# Tuning a minibinder against a bacterial nucleotidyltransferase domain

The target, a bacterial nucleotidyltransferase domain-containing protein: MDDTYIYSLAEEIKRKFNPEKIILFGSYAYGTPGEDSDIDLLVIMDTDLSVKEQAFLIRRELNSSIPIDILVKTPGEIEERFKLGDFFIKKIIEKGIVL

The starting binder, 94 residues long: MSVVEIVERNVREERDEMLEAIAEGRPYVADFILRELHKQFLALADDVTDPADKRVLRRAARRLRRIREAVLAGREDRELLERDLEAVVREARR

In silico complex, binder last:
């Protein structure tokens, strides 16, 4: 998987959902992804749906044959978790690749 | 906070929502939560240096993956999922 495909997924999400930010995390951002590794994307956006329902909608709309995990968090939720020292959120913000 | 306490807190914080999702026939909601927890524990396992801590986190992640498989196969109900999630917490203490 090359970076061109990952950026194209991010552009599709931007066009369809207008998020505040998309951050690549996980093995594609931090390590050496294997052939079967998931692409992990944090999508930061406001939504009238629950963040879990929003993530499901984004994943279904992409209709990708490649394993993609979508995590949705609101900007307020990100700010709150970062201030609380949430190790998972902090790693994504500090080490992830903004797309 | 110890890695055992992190496993306990993170699983229990999401427990009721997962149980309600299964009881309501919405396994995709439980699946999304289980995937996030799985990724959280693997990410932390990569960052900690103590091998015992890595083993606790990786064992919890493997158990969560098995629970996820059961959820997606329709093999979990509210009572079984509650028991499986408590087993994750209990095994982290060992």
């Amino acid at each position: 998987m090359d970076d061109t495909y990952i950026y194209s997924l991010a552009e599709e999400i931007k066009r369809k959902f207008n998020p505040e930010k998309i951050i690549l995390f996980g093995s594609y951002a931090y390590g050496t992804p294997g052939e079967d590794s998931d692409i992990d994307l944090l999508v930061i956006m406001d939504t009238d749906l629950s963040v879990k329902e929003q993530a499901f909608l984004i994943r279904r709309e992409l209709n990708s044959s490649i394993p993609i995990d979508i995590l949705v968090k609101t900007p307020g939720e990100i700010e709150e978790r970062f201030k609380l020292g949430d190790f998972f959120i902090k790693k994504i913000i500090e080490k992830g690749i903004v797309l | 906070m110890s890695v055992v306490e992190i496993v306990e807190r993170n699983v229990r914080e999401e427990r009721d929502e997962m149980l309600e999702a299964i009881a309501e026939g919405r396994p995709y909601v439980a699946d999304f939560i289980l995937r996030e927890l799985h990724k959280q524990f693997l990410a932390l396992a990569d960052d900690v240096t103590d091998p015992a801590d890595k083993r606790v986190l990786r064992r919890a992640a493997r158990r969560l993956r098995r629970i996820r498989e059961a959820v997606l196969a329709g093999r979990e109900d509210r009572e079984l999922l509650e028991r499986d999630l408590e087993a994750v917490v209990r095994e982290a203490r060992r």

The target site combines hydrophobic residues (A55, F56, L71, F87, F88), an acidic cluster (D38, D40, D69) and other charges (K52, E53, R59, K73, R81, K91). The binder meets it mainly through helix 2. However plausible they seem, all structures and binding effects here are computed predictions, not measurements.

Each mutant is built on and compared with the parent, the best design so far. Mutated positions always belong to the binder.

## Mutant 1

Y28 rests on target F56, and D47 forms a salt bridge with target K91. Does binding rise after Y to F at position 28 and D to E at position 47?

No, predicted binding falls steeply, and the mutant cannot be placed reliably on the target. Both mutations are conservative, so the tyrosine hydroxyl or the acid's length may matter.

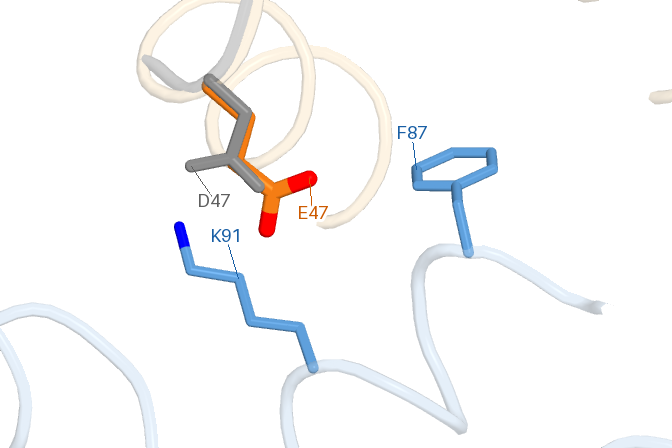
D to E at position 47, overlaid on the parent's pose near target F87 and K91, with the old side chain gray, the new orange and target residues blue. Here and below, any dashes link polar atoms that lie close in one sampled model; the text goes by what most predictions agree on, which may be fewer bonds.

## Mutant 2

Y28 lies against target F56, while R35 pairs with target D69. Does binding drop with Y to S at position 28 and R to A at position 35?

Yes, it is predicted to drop sharply, and no dependable complex emerges. Removing an aromatic contact and a salt bridge together probably leaves too little support.

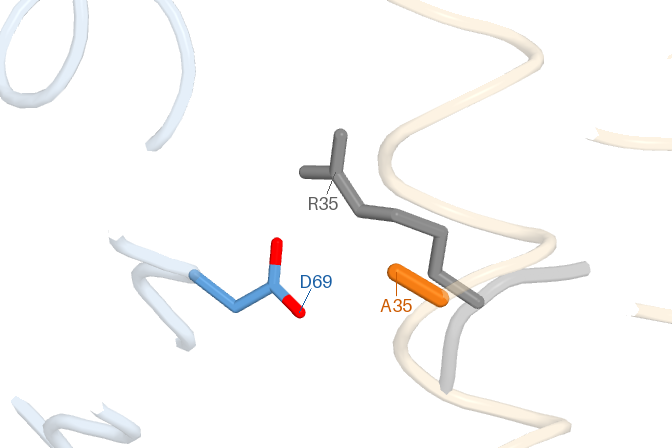
R to A at position 35, beside target D69.

## Mutant 3

On helix 1, E14 grazes target K52 and E17 forms a salt bridge with it. Would E to Y at position 14 and E to Q at position 17 be preferred over the parent?

No, the parent is predicted to bind far better. The mutant's placement is uncertain, but losing two negative charges near a lysine is a plausible cause.

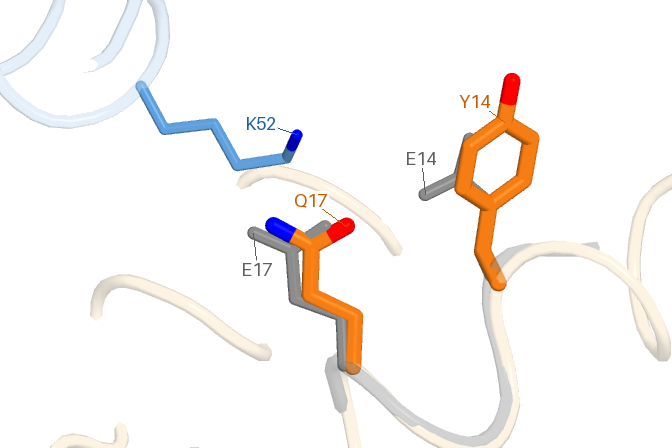
E to Y at position 14 and E to Q at position 17, overlaid on the parent's pose near target K52.

## Mutant 4

E14 sits at the edge of target K52, and D47 pairs with target K91. Should E to L at position 14 and D to E at position 47 leave binding intact, or change it?

They change predicted binding much for the worse, leaving no trustworthy pose. Glutamate at position 47 is shared with mutant 1, which casts suspicion on it without isolating it.

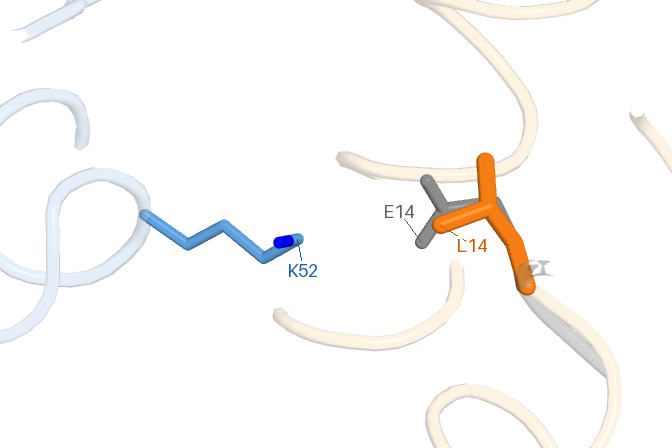
E to L at position 14, overlaid on the parent's pose near target K52.

## Mutant 5

Loop residue R26 pairs with target E53, F32 covers target K52, A55 and F56, and E36 meets target L71 and K73. Should R to I at position 26, F to H at position 32 and E to A at position 36 improve the binder?

No, expect a large decline. No bound arrangement is convincing, perhaps because two salt bridges go while a hydrophobic ring becomes more polar.

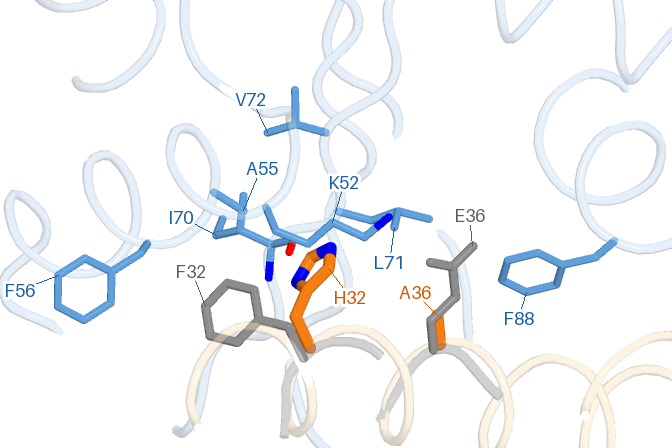
F to H at position 32 and E to A at position 36, near target K52, A55, F56 and L71.

## Mutant 6

E13 brushes target R81, E17 pairs with target K52, and A43 sits against target F88. Does binding rise after E to R at position 13, E to D at position 17 and A to E at position 43?

No, computed binding falls heavily, and the new contacts are unresolved. Arginine may repel target R81, aspartate may fall short, or glutamate may crowd target F88.

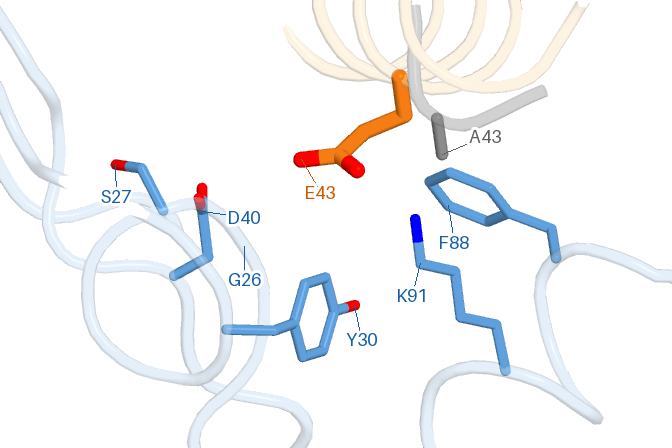
A to E at position 43, near target Y30, D40, F88 and K91.

## Mutant 7

Y28 and F32 share target F56, and Q40 leans on target F88. Does binding drop with Y to F at position 28, F to D at position 32 and Q to Y at position 40?

Yes, the predicted drop is large, with no reliable fit. One possible cost is putting a carboxylate, which prefers water, against target A55 and F56.

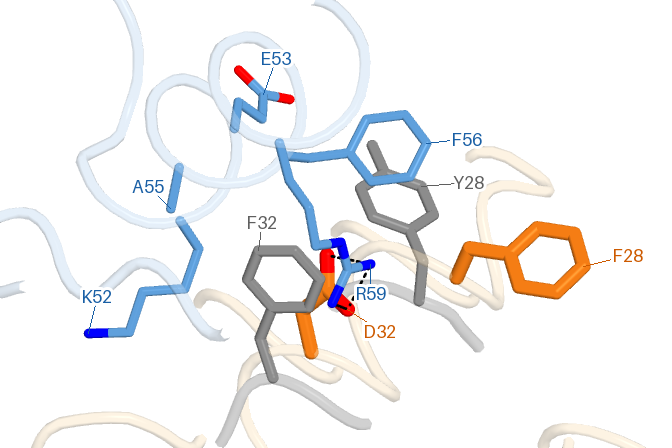
F to D at position 32 and Y to F at position 28, near target K52, A55 and F56.

## Mutant 8

Y28 touches target F56, K39 bridges to target D38, D40 and D69, and Q40 touches target F88. Would Y to A at position 28, K to R at position 39 and Q to L at position 40 beat the parent?

No, modelled binding strongly favors the parent, and the mutant's orientation is unclear. The charge survives, so the lost ring or the altered side-chain shapes may be responsible.

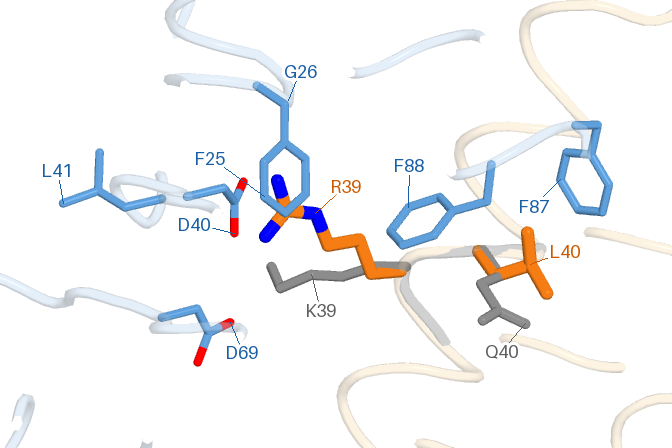
K to R at position 39 and Q to L at position 40, overlaid on the parent's pose near target D40, D69 and F88.

## Mutant 9

Q40 and L44 lie against target F88 and F87, respectively. Should we expect improvement from Q to Y at position 40 and L to M at position 44?

No, expect a steep decline, with no well-defined complex. Tyrosine might seem suited to an aromatic patch, but its rigid ring may fit less well than flexible glutamine. The methionine could also contribute.

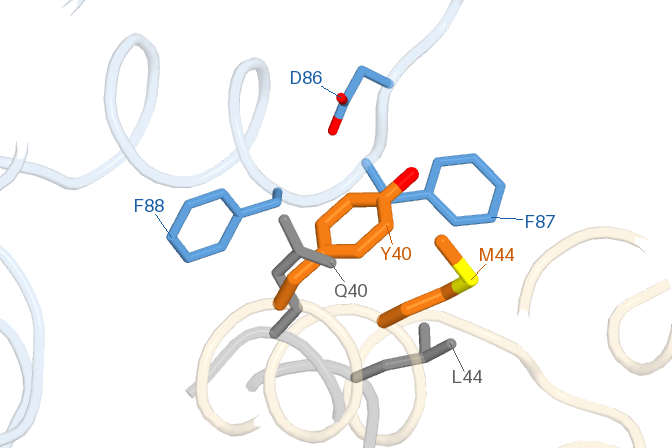
Q to Y at position 40 and L to M at position 44, near target D86, F87 and F88.

## Mutant 10

V29 only skims target K52, and A43 rests on target F88. Does binding rise after V to I at position 29 and A to S at position 43?

Yes, predicted binding rises, and both mutations pass into the new parent. I29 reaches target E53, while S43 stays against target F88 and adds a hydrogen bond to target K91. Either small extension may help by adding contact without crowding.

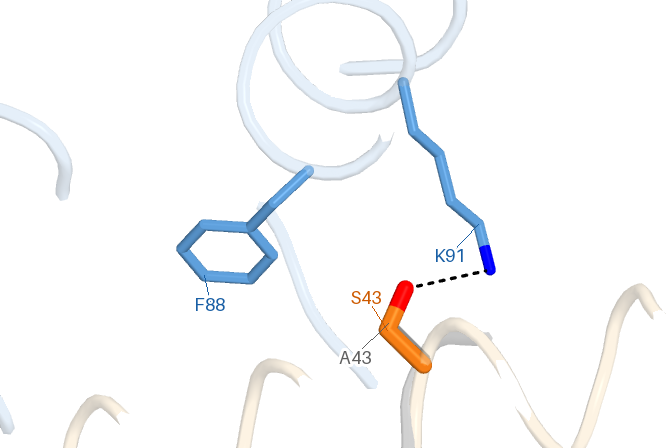
A to S at position 43, beside target F88 and K91.

## Mutant 11

Neither M1, at the chain's start, nor R90, on helix 4, has a lasting target contact. Does binding drop with M to P at position 1 and R to E at position 90?

No, predicted binding holds steady, and the parent stays. The new residues also lack stable contacts, which probably explains why even a charge reversal is tolerated.

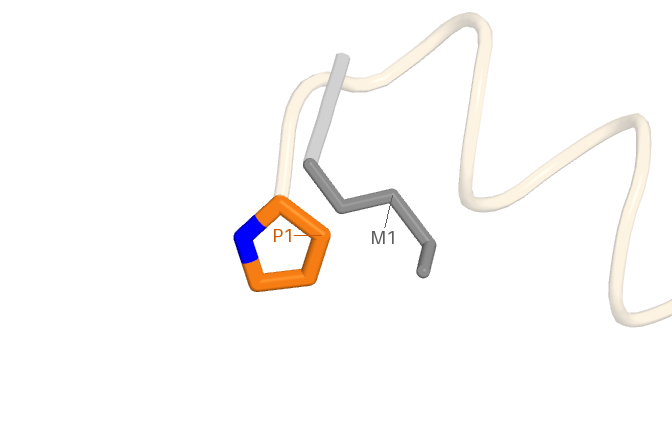
M to P at position 1, with no target residue near enough to show.

## Mutant 12

I29 contacts target E53, and D47 pairs with target K91. Would I to V at position 29 and D to Q at position 47 be preferred over the parent?

No, the parent is expected to bind far better, and the mutant has no credible pose. Valine merely restores the starting residue, so the lost charge at position 47 is the likelier cause.

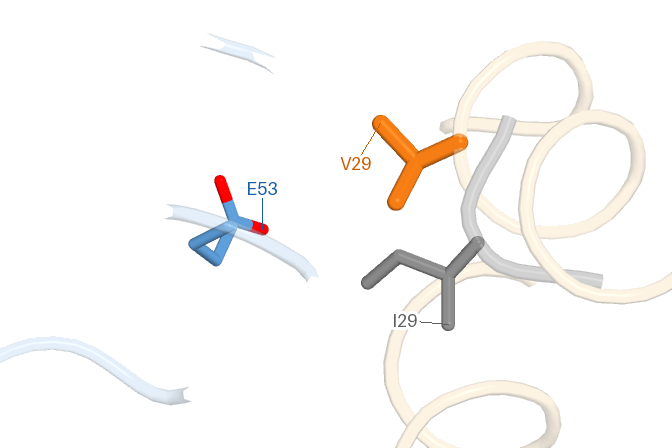
I to V at position 29, beside target E53.

## Mutant 13

E17 and E36 form salt bridges with target K52 and K73, respectively, and E36 also lies on target L71. Should E to D at positions 17 and 36 leave binding intact, or change it?

Predicted binding becomes much worse, and the interface cannot be modelled with confidence. Aspartate keeps the charge but is one carbon shorter, suggesting that reach matters at one or both positions.

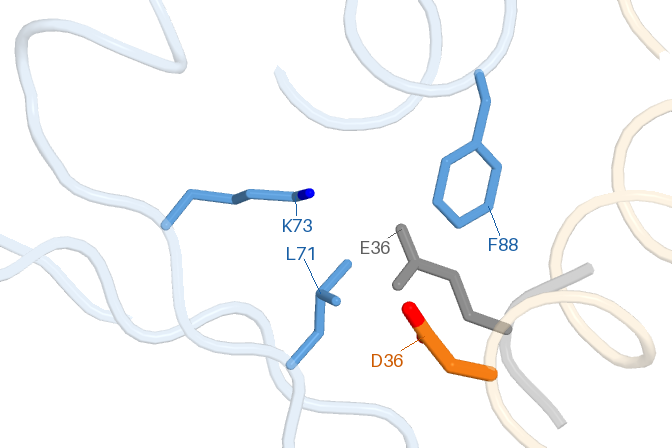
E to D at position 36, near target L71, K73 and F88.

## Mutant 14

In this parent, E13 pairs with target R81, and S43 engages target F88 and K91. Should E to D at position 13 and S to G at position 43 improve the binder?

No, expect a decline. D13 loses the salt bridge, and G43 leaves target F88 and only grazes target K91. Both replacements appear too short, and glycine may also loosen the helix.

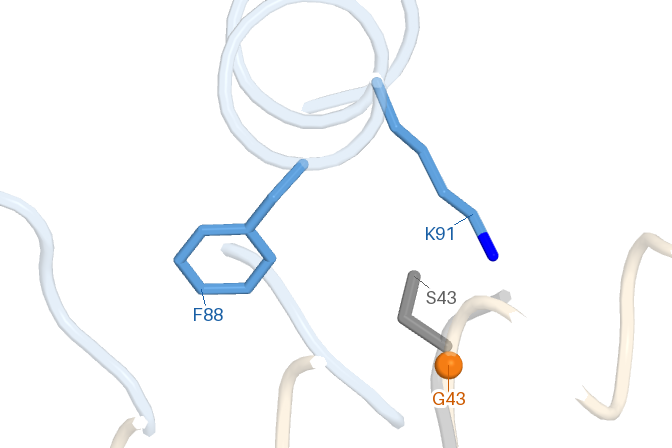
S to G at position 43, beside target F88 and K91.

## Mutant 15

F32 now lies against target K52, A55 and L71, I33 against target K52, and L44 against target F87. Does binding rise after F to V at position 32, I to S at position 33 and L to Y at position 44?

Yes, predicted binding rises greatly, making this the new parent. V32 retains target K52, S33 scarcely reaches it, and Y44 rests on target F87. Target K52 gains a salt bridge with binder E36 and loses one with binder E17. Binder R35 also loses its salt bridge to target D69, and S43 its hydrogen bond.

Smaller neighbors may let target K52 settle better, or tyrosine may suit target F87, but the contacts alone do not explain so large a gain.

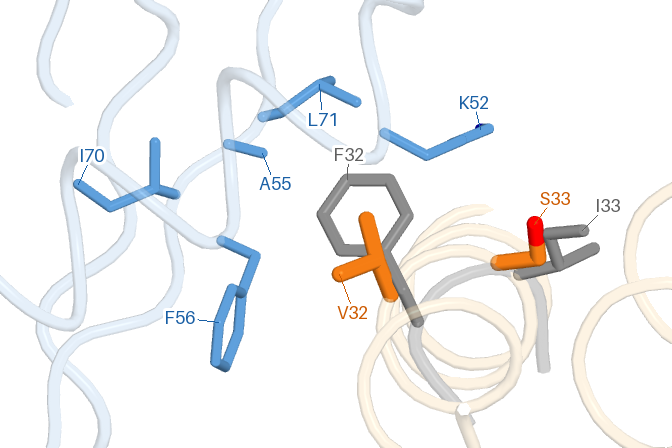
F to V at position 32 and I to S at position 33, near target K52, A55 and L71.

## Mutant 16

V32 touches target K52, E36 bridges target K52 and K73, and Y44 meets target F87. Does binding drop with V to Q at position 32, E to Q at position 36 and Y to L at position 44?

No, computed binding is about level, and the parent is kept. Q32 hydrogen bonds to target R59 and the backbone of target I70, Q36 hydrogen bonds to target K73, and L44 holds target F87. These contacts, with salt bridges regained by binder E17 and R35, may offset the lost charge.

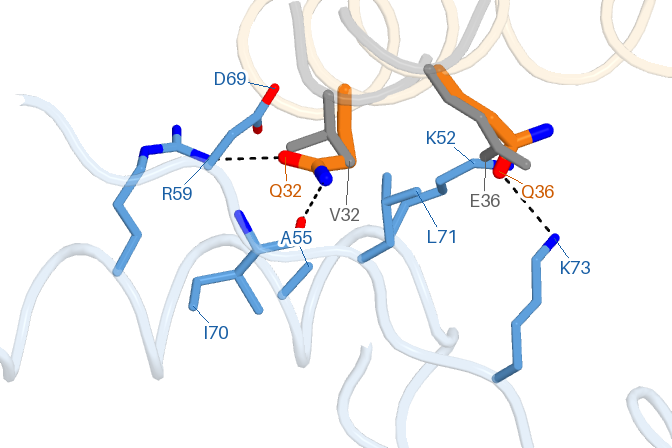
V to Q at position 32 and E to Q at position 36, near target K52, R59, I70 and K73.

## Mutant 17

R35 pairs with target D38 but sits near like-charged target R59. Q40 touches target F88, and D47 pairs with target K91. Would R to W at position 35, Q to F at position 40 and D to Q at position 47 be preferred?

No, the parent's predicted binding is far better. W35 spreads across target F25, D40, D69, I70 and L71, and both F40 and Q47 reach target F87. However, positions 35 and 47 lose their salt bridges, as does binder E13. The extra contacts apparently cannot compensate.

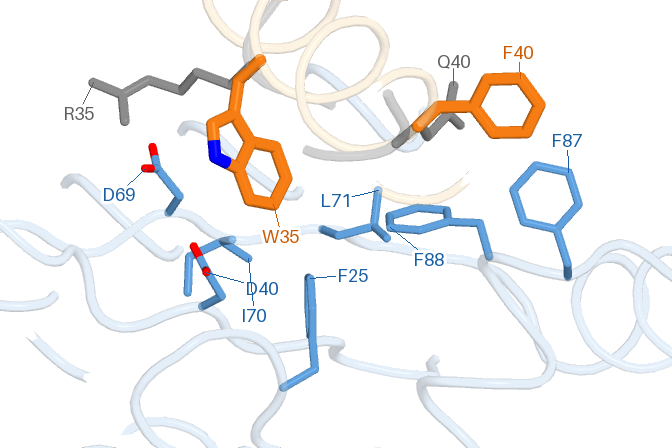
R to W at position 35 and Q to F at position 40, near target F25, D69, F87 and F88.

## Mutant 18

Y28 touches target F56, I29 spans target K52, E53 and F56, and Q40 meets target F88. Should Y to W at position 28, I to Y at position 29 and Q to W at position 40 leave binding intact, or change it?

They change predicted binding for the worse. W28 adds target E53 and W40 adds target F87, but Y29 keeps only target K52, and binder R26 loses its salt bridge to target E53. The larger rings may disturb an already snug fit.

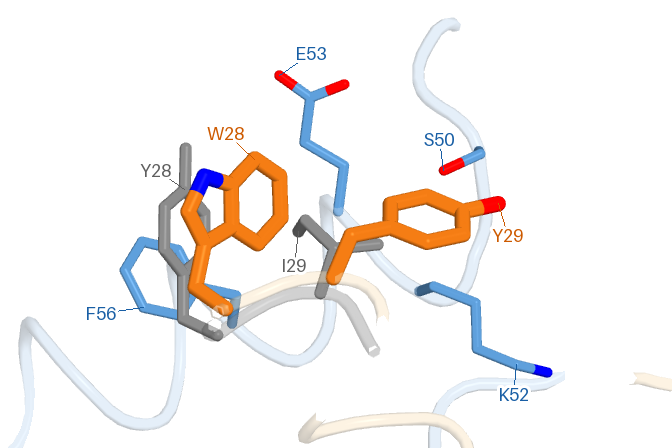
I to Y at position 29 and Y to W at position 28, near target K52, E53 and F56.

## Mutant 19

E17 lies against target K52, while K39 pairs with target D40 and touches target D69 and F88. Should E to Q at position 17 and K to N at position 39 improve the binder?

No, a decline is expected. Q17 keeps its contact, whereas N39 hydrogen bonds to target D69 and loses target D40. A short, neutral amide probably serves the acidic cluster less well than lysine, though position 17 may share the blame.

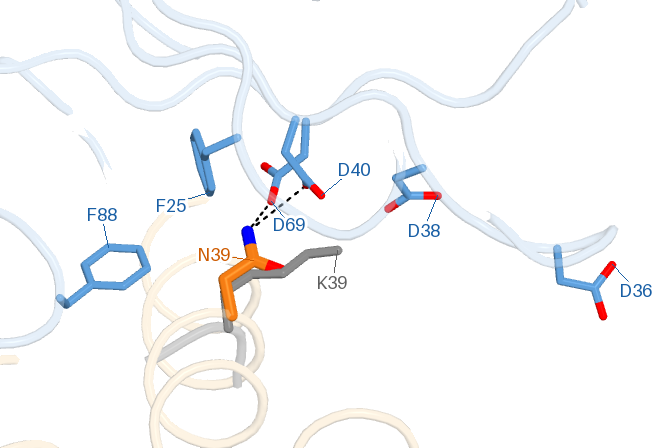
K to N at position 39, near target D38, D40, D69 and F88.

## What this target wants

The best design is mutant 15, predicted to bind far better than the start: MSVVEIVERNVREERDEMLEAIAEGRPYIADVSLRELHKQFLSYADDVTDPADKRVLRRAARRLRRIREAVLAGREDRELLERDLEAVVREARR

It carries I29 and S43 from mutant 10, together with V32, S33 and Y44.

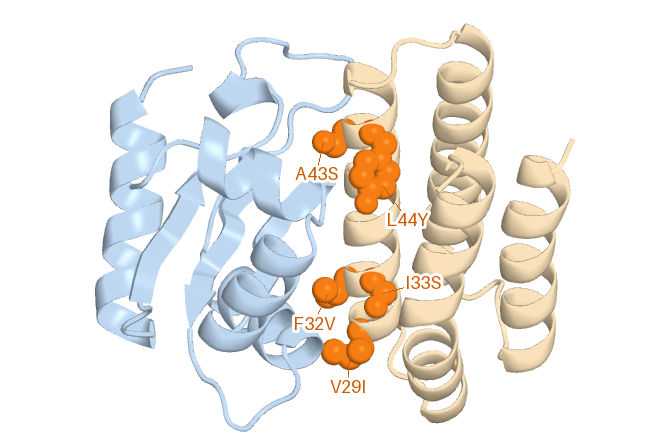
The final complex, with the target pale blue, the binder pale orange and side chains that differ from the start as orange spheres.

Because every mutant combines mutations, preferences at single positions are inferences. The predictions favor matching charges along binder helix 2: R35 and K39 at the target's acidic cluster, D47 at target K91, and E36 between target K52 and K73. Glutamine at position 36 is tolerated alongside other changes. Beyond this helix, the favored design has glutamates at positions 13, 14 and 17 facing target R81 and K52, and R26 facing target E53.

For packing, the predictions favor binder Y28 and I29 at target F56, compact V32 and S33 near target K52, Q40 and small S43 at target F88, and tyrosine or possibly leucine at position 44 against target F87.

They disfavor mutants that shorten the interface glutamates, replace Y28, K39 or D47, put acids at positions 32 or 43, or place large hydrophobic residues at position 40. Side chains with suitable charge and reach appear to serve this target better than added bulk.